Engineer: The target is a phage gp6-like head-tail connector protein: MNEIIQDLLIDIPKASPNKLELLIKRAINQINNYLNKNFSESDSIKNFKYAIEQIVLDTYLYQQSKQYKDGIVRITEGERSIEYKSTSSTGRVIFTDEVKAMLPTPYVRLMG

The starting design is a 64-residue minibinder: SPYDGLSPAQLAEAERLHAERIRLKHAIMAIEPRHHGPAEGDPDFQRDEAEFNRVKRLYKEVLA

Computed backbone of the complex, before any changes:
Amino acid sequence: MNEIIQDLLIDIPKASPNKLELLIKRAINQINNYLNKNFSESDSIKNFKYAIEQIVLDTYLYQQSKQYKDGIVRITEGERSIEYKSTSSTGRVIFTDEVKAMLPTPYVRLMG
Amino acid sequence: SPYDGLSPAQLAEAERLHAERIRLKHAIMAIEPRHHGPAEGDPDFQRDEAEFNRVKRLYKEVLA
Repeated sequence: MNEIIQDLLIDIPKASPNKLELLIKRAINQINNYLNKNFSESDSIKNFKYAIEQIVLDTYLYQQSKQYKDGIVRITEGERSIEYKSTSSTGRVIFTDEVKAMLPTPYVRLMG
Repeated sequence: SPYDGLSPAQLAEAERLHAERIRLKHAIMAIEPRHHGPAEGDPDFQRDEAEFNRVKRLYKEVLA
């Protein structure tokens, strides 16, 4: 946990460590949901540190953007487009195809 | 600004180290998909992660 927070503070030095911890936990939840497997926080950080950091960075920068502050819940980044609805629910993060490429094949029931 | 109070030479070095840190992070991120997950044990990943951590330390020292 602390190593990821310190690494993120290099990129976003004005961020609150408490907010970064919240976003890290949301990123972990998003990755676990995507992988369909419940990794512990410790195992998630060990295995997916750079994916977690990228999700947190993308989400934080989006949340600081004028679009988020004006209630816009869509973002487009280059050739990618991500839409999240603004909700009060846990797991509201920016989860790009670039980040999905950093992760293993999801643990799905084969053939669905 | 993390660059407040730096001399021009310190600023140039900080910017160089930050760019190198980002380059190494992206190199690491490109290695992980080859394994479809953790690249534990990959010598390219181990080398690039070690260099990333070294550059990160030097960057923090310039800003200190």

How does it sit on the target?

Analyst: It has two helices joined by a loop, but no reliable placement on the target. Every structure and every change in binding here is a prediction, not a measurement.

Engineer: Then binder Glu32, in helix 1, has no definite partner. Should I expect E32Q to leave binding intact, or change it?

Analyst: Change it, for the better, by prediction, so this variant becomes the working design. Gln32 hydrogen-bonds to the backbone of target Asn47. The amide can donate a hydrogen bond where a carboxylate cannot, and shedding a negative charge may also suit this rather acidic site.

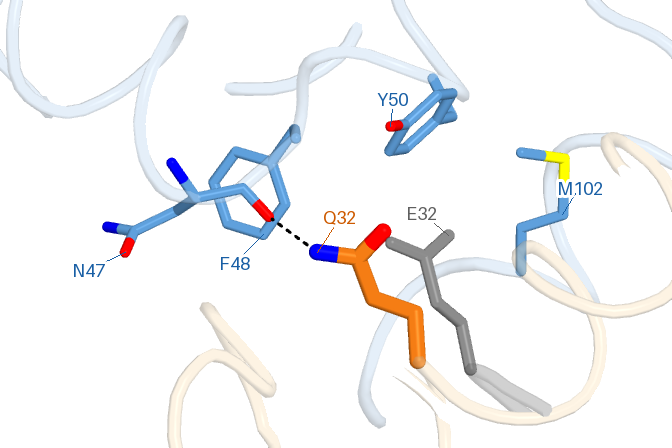
E32Q near target Asn47, Tyr50 and Met102, with the old side chain gray, the new one orange and target residues blue. Here and below, any dashes link polar atoms that lie close in one sampled model; a bond that most other predictions lack is treated as absent in the text.

Engineer: Binder His18, also in helix 1, only grazes target Asp11. What does H18F do to affinity?

Analyst: It raises predicted affinity, and the swap carries forward. Phe18 rests against target Ile10, whose hydrophobic side chain plausibly suits a nonpolar ring.

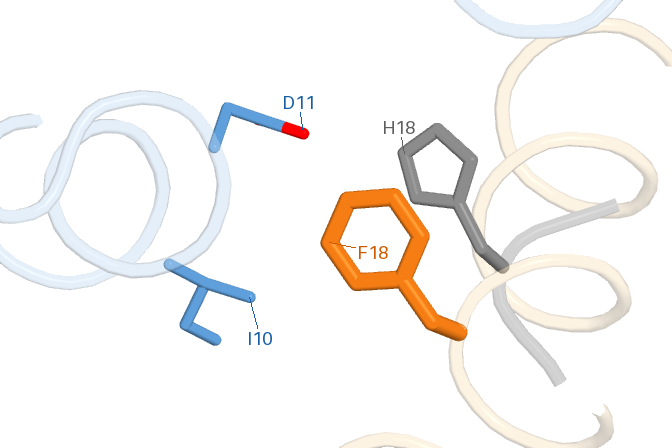
H18F beside target Ile10 and Asp11.

Engineer: Binder Lys25, in helix 1, forms a salt bridge with target Asp11. I'm worried K25L might wreck binding. Should I be?

Analyst: Yes, binding is predicted to worsen sharply, so Lys25 stays. The variant has no dependable placement. Leucine cannot pair with a carboxylate, which suggests that the salt bridge helps anchor the binder.

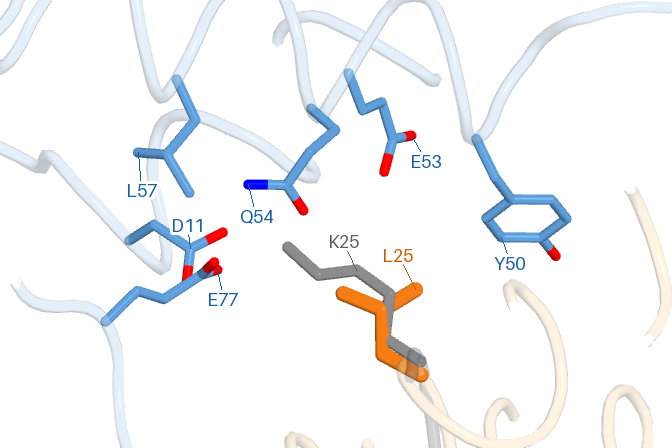
K25L, laid onto the earlier design's pose, near target Asp11, Tyr50, Glu53 and Gln54.

Engineer: In helix 2, binder Glu49 makes a salt bridge with target Lys49, and both hydrogen-bonds to and lies against target Tyr50. What is the net effect of E49K?

Analyst: A large net loss in predicted binding, so the swap is dropped. The binder no longer settles into a clear position, probably because reversing the charge sets lysine against lysine and disturbs the contact with Tyr50.

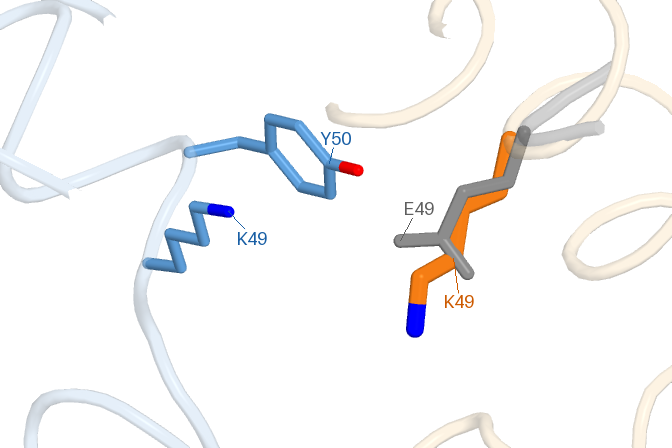
E49K beside target Lys49 and Tyr50.

Engineer: Back to binder Phe18, which sits on target Ile10. Before I put F18E on the order sheet, does it hurt binding?

Analyst: Yes, predicted binding suffers, and Phe18 stays. Glu18 lies close to target Asp11, where like charges probably repel. Elsewhere, binder Arg21 loses its hydrogen bond to the backbone of target Asp7, and binder Glu49 stops packing against target Tyr50.

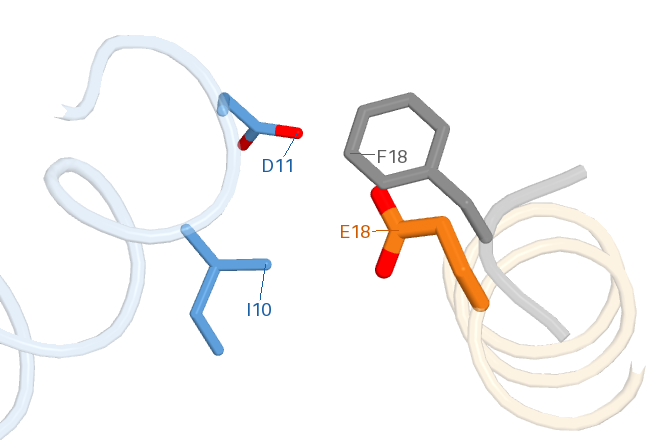
F18E beside target Ile10 and Asp11.

Engineer: Binder Phe45, in helix 2, leans on target Tyr50. F45E: keep or toss, binding-wise?

Analyst: Toss; modelled binding is far worse, and no convincing arrangement remains. The likely cost is trading a ring that covers the tyrosine for a charged group that prefers water.

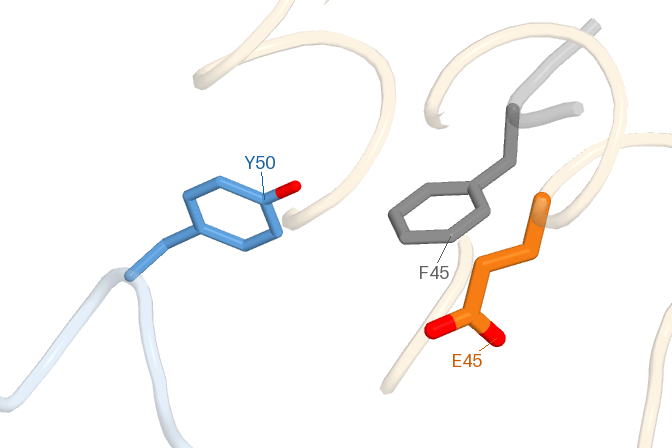
F45E beside target Tyr50.

Engineer: Binder Pro33, late in helix 1, just brushes target Met102. Should I expect P33R to leave binding intact, or change it?

Analyst: Change it, much for the better, in the prediction, so it joins the working design. Arg33 lies along target Glu98, Ala101 and Met102. Its longer reach may help, as may simply removing proline, which lacks a backbone NH and constrains the helix.

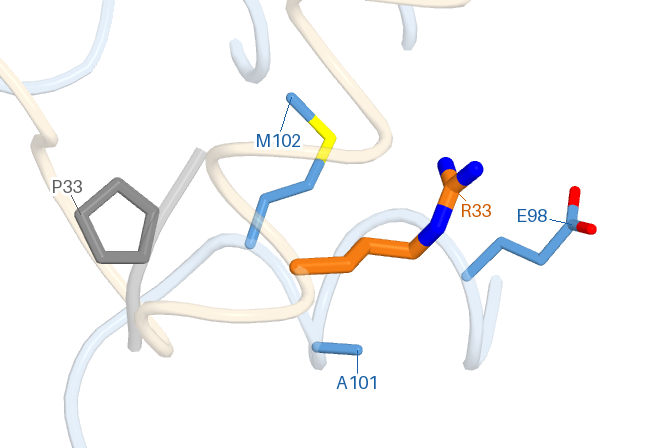
P33R, with the old binder laid onto the new pose, near target Glu98, Ala101 and Met102.

Engineer: Binder Arg21, in helix 1, hydrogen-bonds to the target's Asp7 backbone, presses against its Ile10 and forms a salt bridge with its Asp11. What does R21Q do to affinity?

Analyst: It lowers computed affinity greatly, so Arg21 stays. Gln21 hardly reaches Ile10 and Asp11, and binder Gly37 loses its backbone hydrogen bond with target Met102. Glutamine seems to lack both the length and the charge for this job.

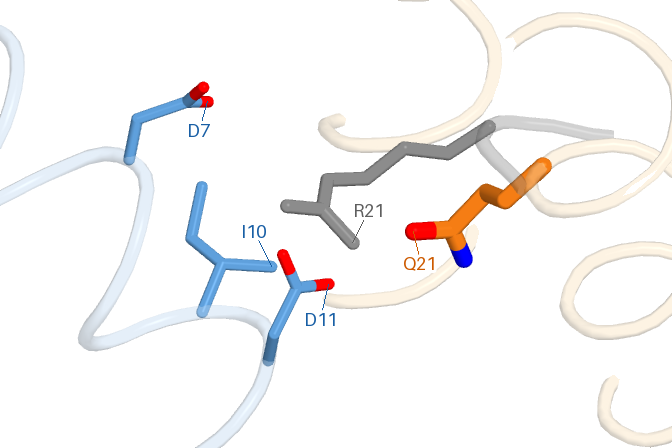
R21Q near target Asp7, Ile10 and Asp11.

Engineer: In the working design, binder Lys25 now has salt bridges to target Asp11 and Glu53. Should I worry that K25N might wreck binding?

Analyst: Yes, binding is predicted to be much worse, and the swap is discarded. The binder's placement becomes uncertain. Asparagine is polar but short and neutral, so polarity alone apparently cannot replace lysine between these acids.

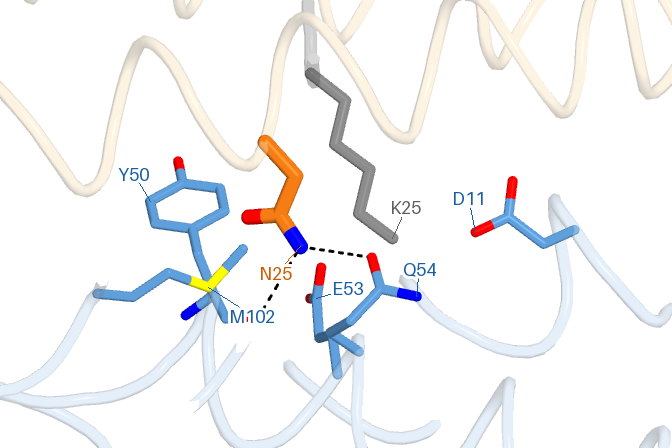
K25N near target Asp11, Tyr50, Glu53 and Gln54.

Engineer: Binder Phe18 still rests on target Ile10. What is the net effect on binding of F18Q?

Analyst: No net effect is predicted, so the working design keeps Phe18. Gln18 hydrogen-bonds to the backbone of Ile10, while binder Arg21 loses its bond to the backbone of target Asp7. A neutral polar contact seems able to stand in for the ring, which points to charge as glutamate's problem here.

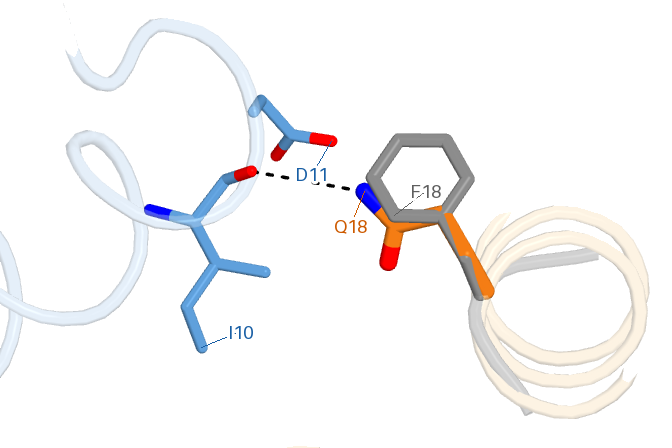
F18Q beside target Ile10 and Asp11.

Engineer: Binder Lys56, in helix 2, lies across target Asp7 and Ile10, with a salt bridge to Asp7. Before I order K56D, does it hurt binding?

Analyst: Yes, binding is expected to suffer, so Lys56 stays. Asp56 sits near Asp7, probably turning attraction into repulsion. Binder Lys25 gains a salt bridge to Asp7 and binder Gln32 meets target Tyr50, but binder Glu49 and Phe52 lose their packing against that tyrosine.

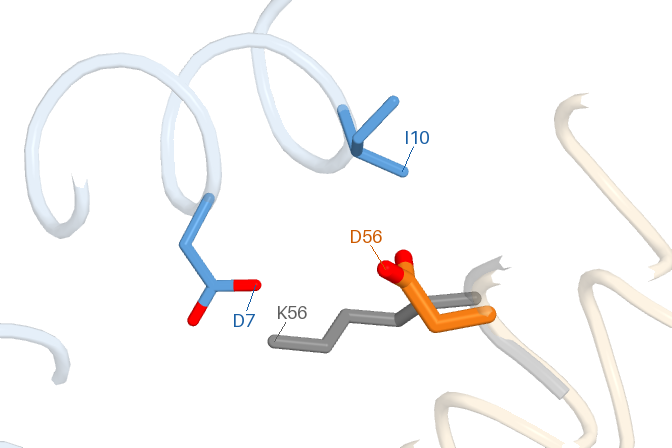
K56D beside target Asp7 and Ile10.

Engineer: Binder Arg33 lies along target Glu98, Ala101 and Met102. R33T: keep or toss?

Analyst: Either. Predicted binding is about the same, and Arg33 remains. Thr33 only skims Ala101 and Met102, and binder Gln32 loses its packing against Met102. Since these losses cost so little, the earlier gain probably owes more to removing proline than to adding arginine.

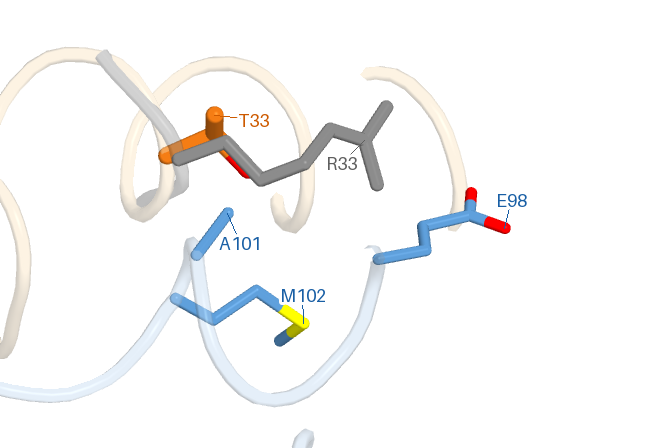
R33T near target Glu98, Ala101 and Met102.

Engineer: In the binder's loop, Gly37 makes a backbone-to-backbone hydrogen bond with target Met102. Should I expect G37F to leave binding intact, or change it?

Analyst: Change it, much for the worse, by prediction, so Gly37 stays. The variant cannot be placed reliably. Glycine allows close approach and unusual backbone angles, so a bulky ring may crowd the target or reshape the loop.

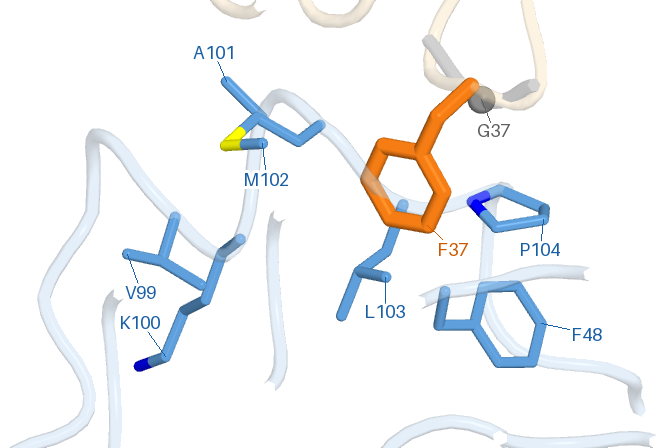
G37F, laid onto the earlier design's pose, near target Phe48, Ala101, Met102, Leu103 and Pro104.

Engineer: Next along the loop, binder Pro38 nestles against target Asn47. What does P38A do to affinity?

Analyst: It lowers predicted affinity steeply, and Pro38 is retained. Ala38 has no consistent contact with the target. Binder Gln32 picks up target Tyr50, but binder Arg33 comes off target Glu98, and binder Lys56 ends up near the like-charged target Lys49. This proline may hold the loop in shape as well as supply a contact.

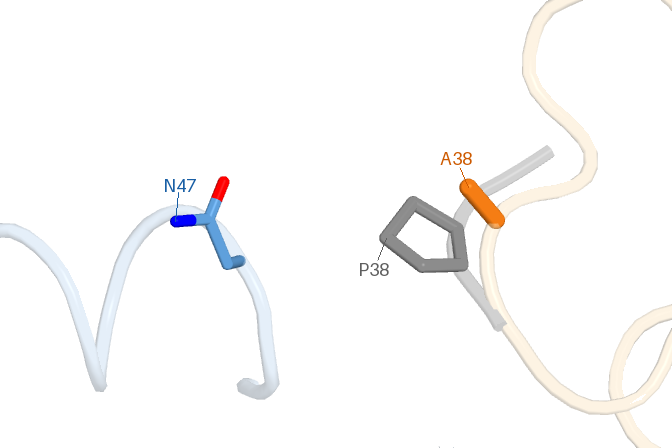
P38A beside target Asn47.

Engineer: Binder Tyr59, in helix 2, sits against target Ile10. I'm worried Y59R might wreck binding. Should I be?

Analyst: Yes, binding is predicted to worsen greatly, so Tyr59 stays. Arg59 makes only glancing contact with Ile10. Binder Phe18 gains packing against target Asp11 and binder Gln32 against target Tyr50, while binder Phe52 loses Tyr50. The flat ring probably covers Ile10 better than a flexible, charged chain does.

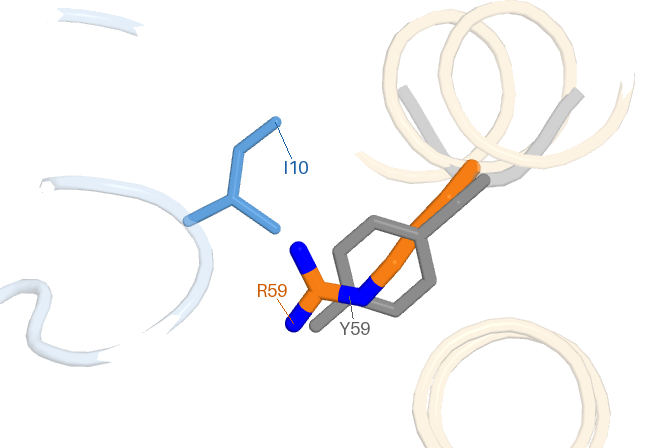
Y59R beside target Ile10.

Engineer: Binder Ile28, in helix 1, contacts target Tyr50. What is the net effect when the working design takes I28V?

Analyst: No net effect on computed binding, so Ile28 remains. Val28 still reaches Tyr50, though binder Gln32 loses its packing against target Met102. A slightly smaller branched hydrophobic residue appears sufficient.

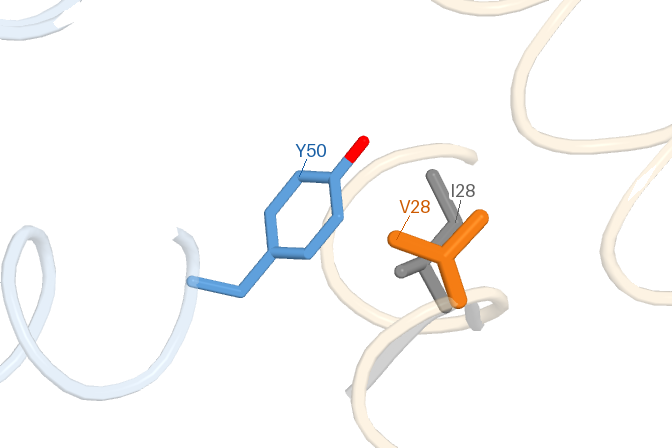
I28V beside target Tyr50.

Engineer: Binder Lys25 still pairs with target Asp11 and Glu53. Before I put K25Y on the order sheet, does it hurt binding?

Analyst: Yes, predicted binding suffers badly, and Lys25 stays. No clear binding position survives. Leucine, asparagine and tyrosine differ widely, yet all lack the positive charge, making that the likeliest common cause.

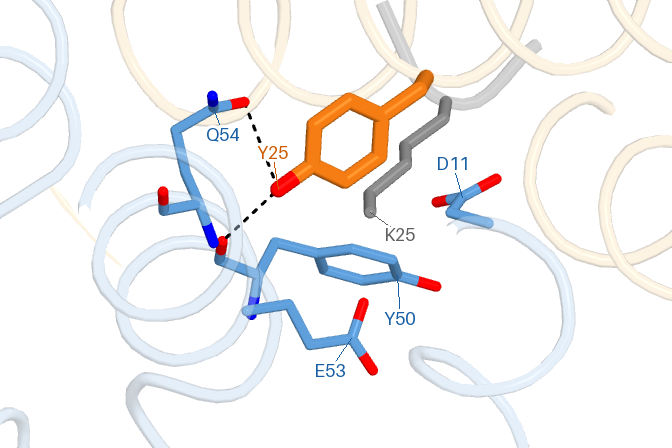
K25Y near target Asp11, Tyr50, Glu53 and Gln54.

Engineer: Which design comes out best overall?

Analyst: The one carrying E32Q, H18F and P33R: SPYDGLSPAQLAEAERLFAERIRLKHAIMAIQRRHHGPAEGDPDFQRDEAEFNRVKRLYKEVLA

It is predicted to bind far better than the starting design, with a confidently modelled interface.

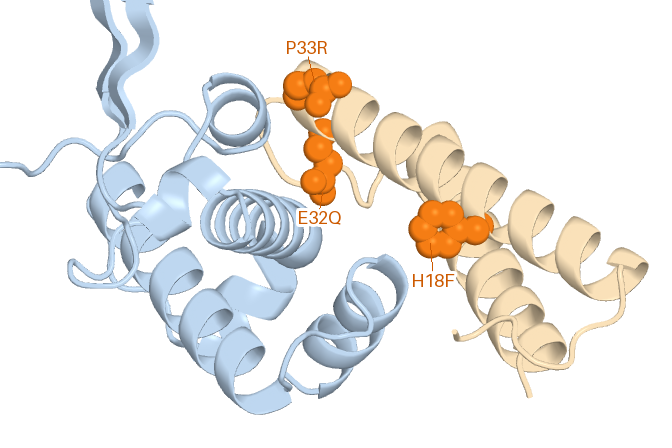
The final complex, with the target pale blue, the binder pale orange and side chains that differ from the start as orange spheres.

Engineer: So what does this target want from a binder?

Analyst: The predictions favor long, positive side chains facing its acids: binder Arg21 at target Asp11, Lys25 between Asp11 and Glu53, and Lys56 at Asp7. They also favor nonpolar cover for target Ile10 and Tyr50. Binder Tyr59 and Phe18 supply it at Ile10, and binder Phe45, Phe52 and Ile28 at Tyr50, where binder Glu49 adds a hydrogen bond.

In the binder's loop, they favor Gly37 for the backbone bond to target Met102 and Pro38 against target Asn47. Just before the loop, neutral glutamine does better than glutamate at 32, and arginine or threonine suits 33. Binder Met29 touches target Gln54 and Met102, although no swap tests it or Phe52. There is also latitude for glutamine at binder position 18 and valine at 28.

The predictions argue against acids at binder positions 18, 45 and 56, losing the positive charge at 21 or 25, proline at 33, bulk at 37 and alanine at 38. Nor do they favor positive charge everywhere: lysine at 49 and arginine at 59 both cost heavily in modelled binding, so each charge needs to suit its local partner.